Antibody Fv designs against a putative DNA-binding protein

The target is a putative DNA-binding protein from the TACK group.

Target sequence: MLEVQPPISRFFPFPQSNRAPIYLEPAELEALRLVDLEGLSQEDAGERMKVSRGTVWRLLQSARKKVVQALTEGRPIFINP

Starting Fv, with heavy (H:) and light (L:) chains each numbered sequentially: VH: EVQLVESGGGLVQPGGSLRLSCAASGFILSLYYMHWVRQAPGKGLEWVAGIYSYTGYTYYADSVKGRFTISADTSKNTAYLQMNSLRAEDTAVYYCARRSMGPYPDLDYWGQGTLVTVSS VL: DIQMTQSPSSLSASVGDRVTITCRASQFIRYANVAWYQQKPGKAPKLLIYGVSNLQSGVPSRFSGSGSGTDFTLTISSLQPEDFATYYCQQYYENRYTFGQGTKVEIK

Predicted starting complex, target first:
């Protein structure tokens, strides 16, 4: 099987601070992309991700909270593979 | 309700091999970073290896690179540590630990540990 | 790799004392993620503090964390009998963890 290395993504507030980053996990980002960007239902996203709809819901709750926290607190968002 | 149970420890000769298991319950293991952390008798904690099954990426301490392999079987909700070319300094209690899904990369749940003794 | 050096390696204290344990990184950590763990003999470590200063759920408020850059501190404001244990700092960088050597807190 082919192994794919996703890029490391880091988003910084302006002006930049030394506050601890928020770590957004790849599975959380994929849930956001499928549901919030691509418009899939949580059930359809679950099928793509090979997890339950309930797991997609939990990933979305965590991911949305993290993004809002980073934006409101002016903290970096780090996404490691 | 989250639980991690390590098994597979024991006595092994130098140069030998051993495979540790970390059976997870109360969460879907493949959605979390999973780690092995060891503690030599009377010594401190040392991170050994990590895996994120969703991406398939693995990470190793320099002290074990090339000798240890971390893996996971999502159908069994279990992580593994294959230890080859074992040395006396690998003698330790091996803990399985889960990385929190929260905003910080803390290790929030740990198993009870399994003892590996490498001795002639 | 970033090494974490704890001090002191051990200390003796009385119930009610204020205890301070420090952890020093070998390099400046601009975006530090430092956690603190408590370990009692024969038991797995238990998370106390994460993200430098955030108290884990169920951990008493007498525990606190602070620090930045190279220097990080765990403080127990009023030591209790159940706090006699070994304490470890831990930093995280790019999917790797590094622990301090530990600080054993003993009854005086």
């Amino acid at each position: 099987m082919l192994e794919v290395q996703p890029p490391i993504s880091r988003f910084f507030p302006f002006p930049q601070s030394n506050r601890a980053p928020i770590y957004l996990e790849p599975a959380e980002l994929e849930a956001l992309r499928l549901v919030d960007l691509e418009g899939l239902s949580q059930e359809d996203a679950g099928e793509r991700m090979k997890v339950s709809r309930g797991t997609v819901w939990r990933l979305l709750q965590s991911a949305r909270k993290k993004v809002v926290q980073a934006l409101t607190e002016g903290r970096p968002i780090f996404i490691n593979p | 309700e989250v639980q991690l149970v390590e098994s597979g420890g024991g006595l092994v000769q130098p140069g030998g091999s051993l495979r540790l298991s970390c059976a997870a319950s109360g969460f879907i293991l493949s959605l979390y970073y999973m780690h092995w952390v060891r503690q030599a008798p009377g010594k401190g904690l040392e991170w050994v290896a990590g895996i994120y099954s969703y991406t398939g990426y693995t990470y190793y301490a320099d002290s074990v690179k090339g000798r240890f392999t971390i893996s996971a079987d999502t159908s069994k909700n279990t992580a593994y540590l294959q230890m080859n070319s074992l040395r006396a300094e690998d003698t330790a209690v091996y803990y399985c630990a889960r990385r929190s899904m929260g905003p910080y990369p803390d290790l929030d749940y740990w198993g009870q540990g399994t003892l590996v003794t490498v001795s002639s | 790799d970033i090494q974490m050096t704890q001090s002191p390696s051990s200390l003796s204290a009385s119930v009610g004392d204020r205890v301070t344990i420090t952890c020093r990184a070998s390099q400046f950590i601009r975006y530090a993620n430092v956690a603190w763990y408590q370990q009692k003999p024969g038991k797995a470590p238990k998370l106390l503090i994460y993200g430098v200063s955030n108290l884990q759920s169920g951990v008493p408020s007498r525990f606190s964390g602070s620090g930045s850059g190279t220097d990080f501190t765990l403080t127990i404001s009023s030591l209790q009998p159940e706090d006699f244990a070994t304490y470890y700092c831990q930093q995280y960088y790019e999917n790797r963890y590094t622990f301090g050597q530990g600080t054993k807190v003993e009854i005086k």

Every structure here is predicted, and every binding outcome is computed from those models rather than measured.

1. H:T55H + H:S100D edits two loops of the starting design. H:Thr55 in CDR-H2 rests against target Pro26, while H:Ser100 in CDR-H3 has no consistent partner on the target. The design ranks far worse, and the start remains the current lead. The edited Fv cannot be placed reliably on the target, so its contacts are unknown. A bulkier histidine may crowd Pro26, or the aspartate may disturb CDR-H3, but the pair does not separate these possibilities.

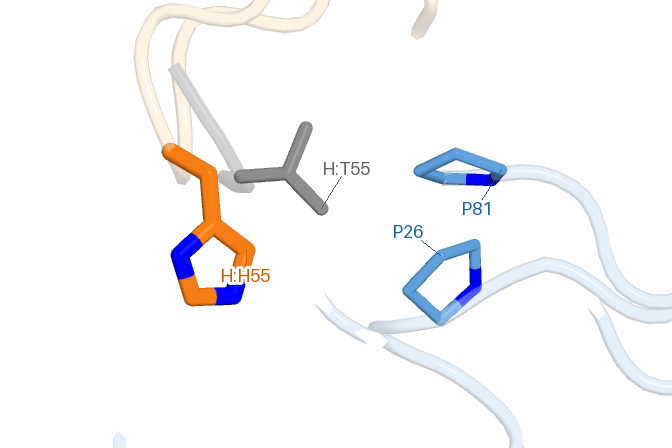
H:T55H is overlaid on the earlier pose near target Pro26 and Pro81, with the old side chain gray, the new one orange and target residues blue. The close-ups each come from a single predicted structure, whose polar contacts are dashed; the text counts only contacts that most of the models share.

2. H:P103G replaces a CDR-H3 proline that lies against target Ile22 and forms a backbone-to-backbone hydrogen bond with target Tyr23. The edit is predicted to improve binding and is carried forward. Glycine keeps the hydrogen bond but gives up Ile22. Elsewhere, H:Met101 gains contact with target Glu28, H:Leu31 leaves target Thr55, and H:Gly102 loses its backbone bond to target Lys66. A more flexible loop may settle more comfortably along Tyr23, though the contacts alone do not explain the gain.

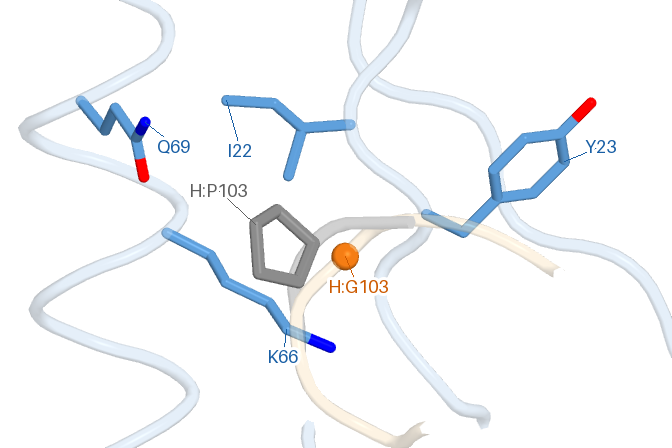
H:P103G is shown with target Ile22, Tyr23, Lys66 and Gln69.

3. H:G102F puts an aromatic ring on the neighboring CDR-H3 glycine, which only grazes target Lys66. This design ranks worse than the current lead and is dropped. Phenylalanine also just brushes Lys66, although H:Leu31 regains target Thr55 and H:Tyr104 adds packing against target Arg75. The ring finds little surface to cover, so it probably costs the loop some freedom for little return.

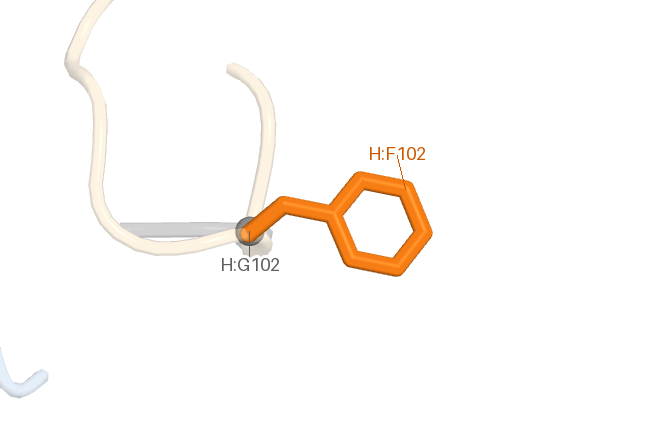
H:G102F is shown with no target residue near enough to be drawn.

4. H:Y59D changes a CDR-H2 tyrosine that hydrogen-bonds to the backbone of target Pro81. The result ranks better and becomes the current lead. Aspartate makes no lasting contact with the target, so direct contacts do not account for the improvement. The tyrosine's bond appears dispensable, and a smaller or charged side chain may suit the surrounding antibody residues.

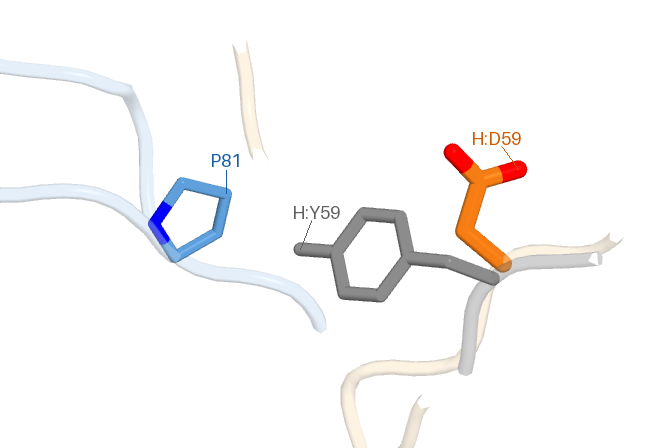
H:Y59D appears beside target Pro81.

5. H:Y52F + L:E94N alters both chains. H:Tyr52 in CDR-H2 sits against target Pro26 and hydrogen-bonds to the backbone of target Ala27, while L:Glu94 in CDR-L3 forms a salt bridge with target Arg10. Together the edits are predicted to impair binding severely, and neither is kept. Phenylalanine contacts Pro26 and Ala27 without the hydrogen bond, and asparagine hardly reaches target Ile8 and Arg10. CDR-H1 contacts shift too, with H:Tyr33 losing target Glu25 and its bond to the target Asn80 backbone. The lost polar interactions are a likely cause, but neither edit can be blamed individually.

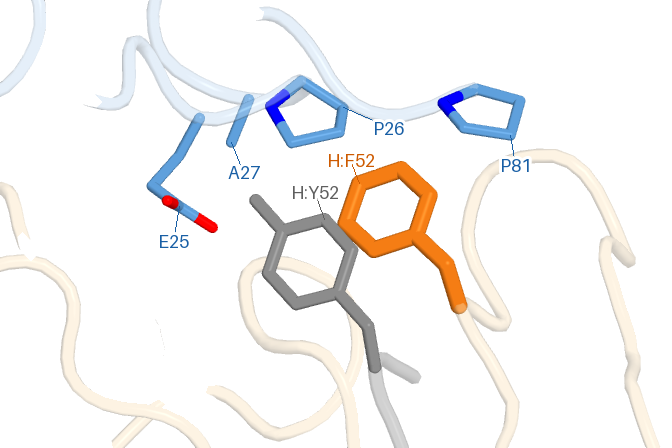
H:Y52F is shown among target Glu25, Pro26, Ala27 and Pro81.

6. H:M101L swaps a CDR-H3 methionine that leans on target Glu28 and bonds through its backbone to target Lys66. The design ranks worse, so methionine stays. Leucine lies against target Glu25 instead, and its backbone bonds to target Ser62 as well as Lys66. Methionine's longer, unbranched chain may fit this surface in a way that the added hydrogen bond cannot replace.

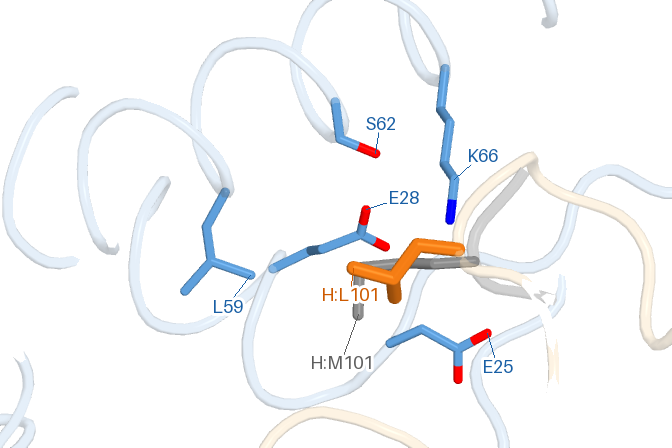
H:M101L is drawn with target Glu25, Glu28, Leu59, Ser62 and Lys66.

7. L:Y92F takes the hydroxyl off a CDR-L3 tyrosine that contacts target Tyr23 and hydrogen-bonds to target Asn80. Predicted binding is essentially unchanged, and the current lead keeps its tyrosine. Phenylalanine preserves the Tyr23 contact and loses the bond. The ring seems to matter more than the hydroxyl, perhaps because L:Asn95 also offers Asn80 a hydrogen bond.

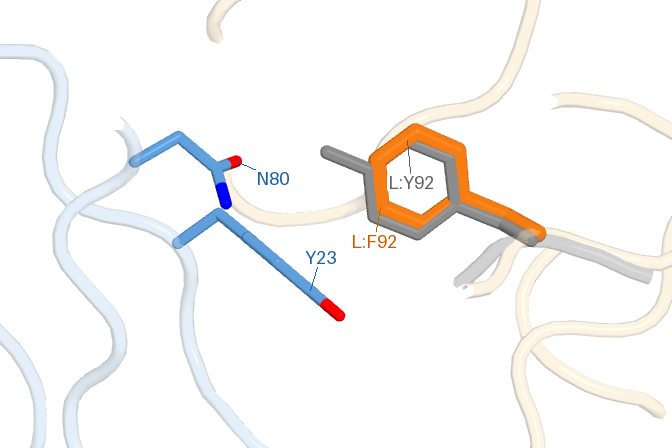
L:Y92F appears with target Tyr23 and Asn80.

8. H:Y104D places an acid where a CDR-H3 tyrosine hydrogen-bonds to target Arg75. It is predicted to impair binding and is not adopted. Aspartate does form a salt bridge with Arg75, and H:Tyr54 picks up target Pro26, so the contacts give no obvious reason for the decline. One possibility is that the charge pair fails to repay the cost of stripping water from aspartate and removing a large ring.

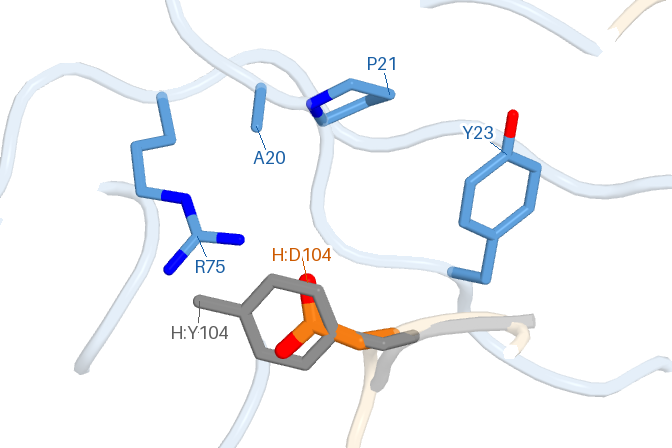
H:Y104D is shown near target Ala20, Pro21, Tyr23 and Arg75.

9. H:R99L + L:N33A replaces a CDR-H3 arginine that forms a salt bridge with target Glu25, along with a CDR-L1 asparagine that skims target Pro21 and Tyr23. Against the current lead, this design ranks far worse and is discarded. Leucine scarcely meets Glu25, and alanine has no stable contact. H:Tyr33 and L:Asn95 also lose their hydrogen bonds to target Asn80. Leaving Glu25 without its positive partner plausibly contributes, although this design cannot divide the loss between the edits.

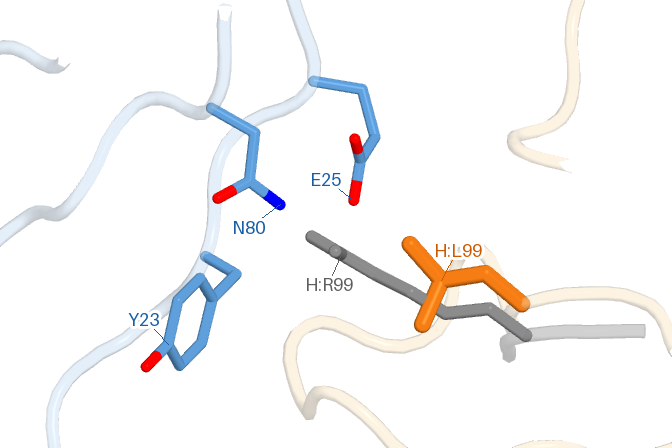
H:R99L is drawn alongside target Tyr23, Glu25 and Asn80.

10. H:S30R + H:Y33R introduces two arginines into CDR-H1. H:Ser30 has no regular target contact, whereas H:Tyr33 lies against target Glu25 and Pro81 and hydrogen-bonds to the backbone of target Asn80 and Pro81. The pair is predicted to improve binding, and both edits join the current lead. H:Arg30 bonds to the backbone of target Met49. H:Arg33 retains the Asn80 and Pro81 bonds while forming a salt bridge with Glu25, and H:Tyr54 gains target Pro26. Arginine probably suits this region because it can both pair with an acid and donate hydrogen bonds to backbone carbonyls. Either edit, or both, could supply the benefit.

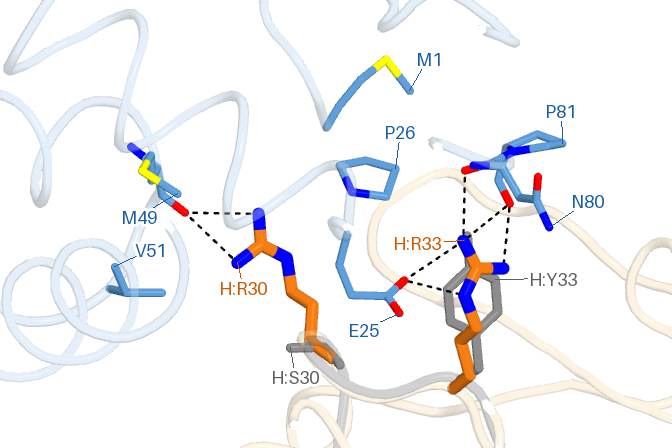
H:S30R + H:Y33R is shown with target residues including Glu25, Met49, Asn80 and Pro81.

11. H:Y57E changes a CDR-H2 tyrosine that now rests on target Pro81. The new design ranks worse and is set aside. Glutamate still touches Pro81, and H:Arg33 and L:Asn95 gain packing there. However, H:Arg33 loses its bonds to the backbone of target Asn80 and Pro81, and L:Tyr92 loses its bond to Asn80. The ring may help hold this end of the target in position, or the new acid may draw H:Arg33 away from its partners.

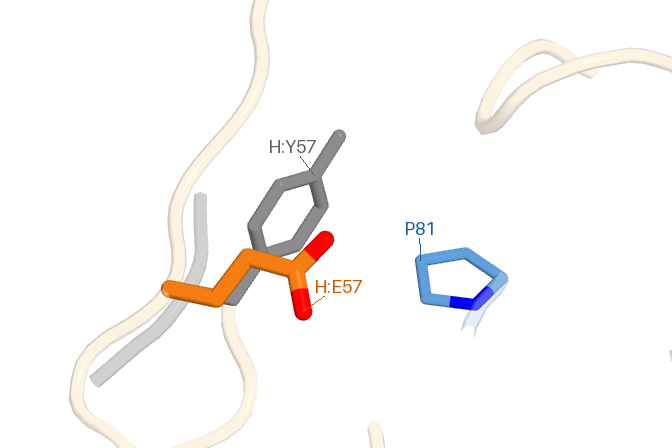
H:Y57E appears next to target Pro81.

12. L:Y31F edits a CDR-L1 tyrosine that nestles among target Phe12, Asn18, Pro21, Pro76 and Phe78 and hydrogen-bonds to target Gln16. It ranks about level with the current lead, which stays as it is. Phenylalanine keeps all of that packing and gives up only the Gln16 bond. This suggests that the largely hydrophobic patch is served by the ring, with little help from the hydroxyl.

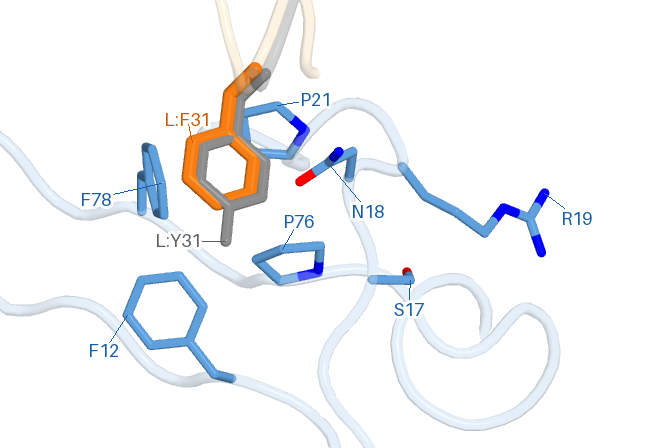
L:Y31F is shown amid target residues including Phe12, Asn18, Pro21, Pro76 and Phe78.

13. H:L31Y enlarges a CDR-H1 leucine that contacts target Val51 in the current lead. The edit is predicted to impair binding greatly, and leucine is retained. The modelled complex is too uncertain to assign new contacts. Tyrosine may be too large for the space beside Val51, but that remains a guess.

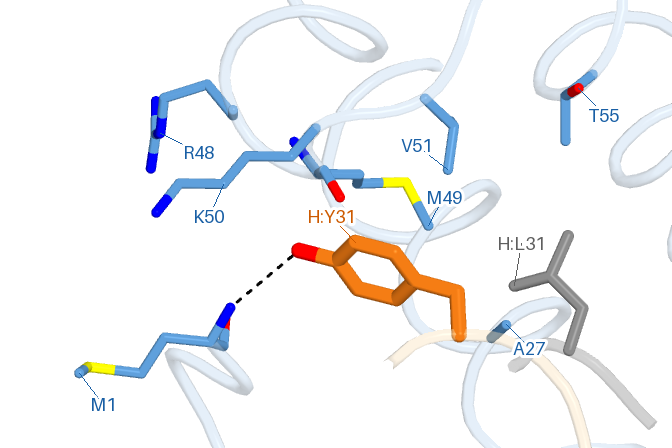
H:L31Y is drawn with target residues including Ala27, Met49, Val51 and Thr55.

14. H:R99G removes the CDR-H3 side chain that shares target Glu25 with H:Arg33, each through a salt bridge. This design ranks worse, leaving the current lead in place. Glycine has no persistent contact with the target. As a single edit, it indicates that H:Arg99 contributes even with another arginine at Glu25. The lost charge pair is the likeliest reason, though glycine may also loosen the loop.

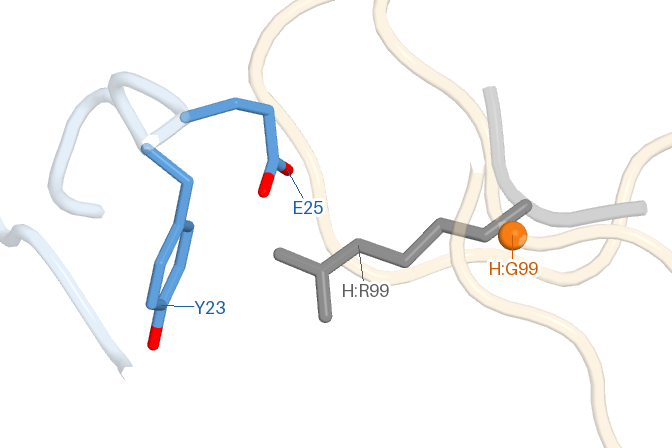
H:R99G appears with target Tyr23 and Glu25.

15. H:R33Y + H:R99V replaces both arginines that pair with target Glu25, of which H:Arg33 also bonds to the backbone of target Asn80 and Pro81. The combination ranks far worse and is not carried forward. H:Tyr33 lies against Glu25 and Asn80 and keeps the Pro81 bond, while valine does not engage the target steadily. H:Met101 gains target Leu59, and L:Asn33 bonds to target Tyr23. The larger drop than with H:R99G is consistent with Glu25 losing its salt bridges altogether, although valine could carry a cost of its own.

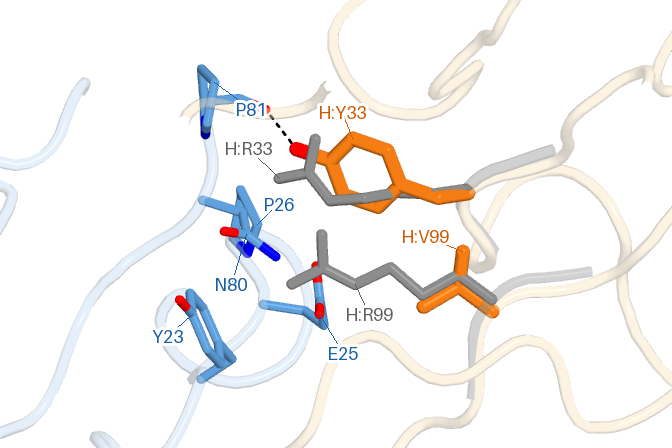
H:R33Y + H:R99V is shown with target Tyr23, Glu25, Pro26, Asn80 and Pro81.

The best design overall is design 10, which carries H:S30R + H:Y33R + H:Y59D + H:P103G and an unchanged light chain. It ranks far better than the start, and its interface is predicted with confidence.

Final sequence: VH: EVQLVESGGGLVQPGGSLRLSCAASGFILRLYRMHWVRQAPGKGLEWVAGIYSYTGYTDYADSVKGRFTISADTSKNTAYLQMNSLRAEDTAVYYCARRSMGGYPDLDYWGQGTLVTVSS VL: DIQMTQSPSSLSASVGDRVTITCRASQFIRYANVAWYQQKPGKAPKLLIYGVSNLQSGVPSRFSGSGSGTDFTLTISSLQPEDFATYYCQQYYENRYTFGQGTKVEIK

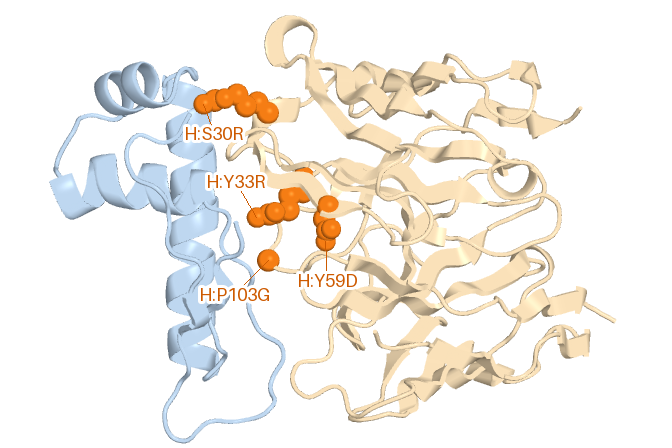
The whole final complex shows the target in pale blue and the Fv in pale orange, with side chains that differ from the start as orange spheres.

The predictions favor positive charge around target Glu25, supplied by H:Arg33 and H:Arg99. Every design that replaces H:Arg99 ranks worse. The favored interface also hydrogen-bonds to the target backbone, through H:Arg30 at Met49, H:Arg33 at Asn80 and Pro81, H:Tyr52 at Ala27 and H:Gly103 at Tyr23. In CDR-H3, the models prefer methionine at H:101, glycines at H:102 and H:103, and tyrosine at H:104. In CDR-H2, they prefer tyrosine at H:57 against target Pro81, but aspartate over tyrosine at H:59. On the light chain, either tyrosine or phenylalanine serves at L:31, on the target patch around Phe12 and Phe78, and at L:92, against target Tyr23.

The predictions argue against tyrosine at H:31, leucine at H:101, phenylalanine at H:102, and acids at H:57 or H:104, even where a new salt bridge forms. H:Tyr52, H:Thr55, H:Ser100, L:Asn33 and L:Glu94 are changed only in pairs that rank far worse, so keeping them is the cautious choice, although their individual importance is unresolved.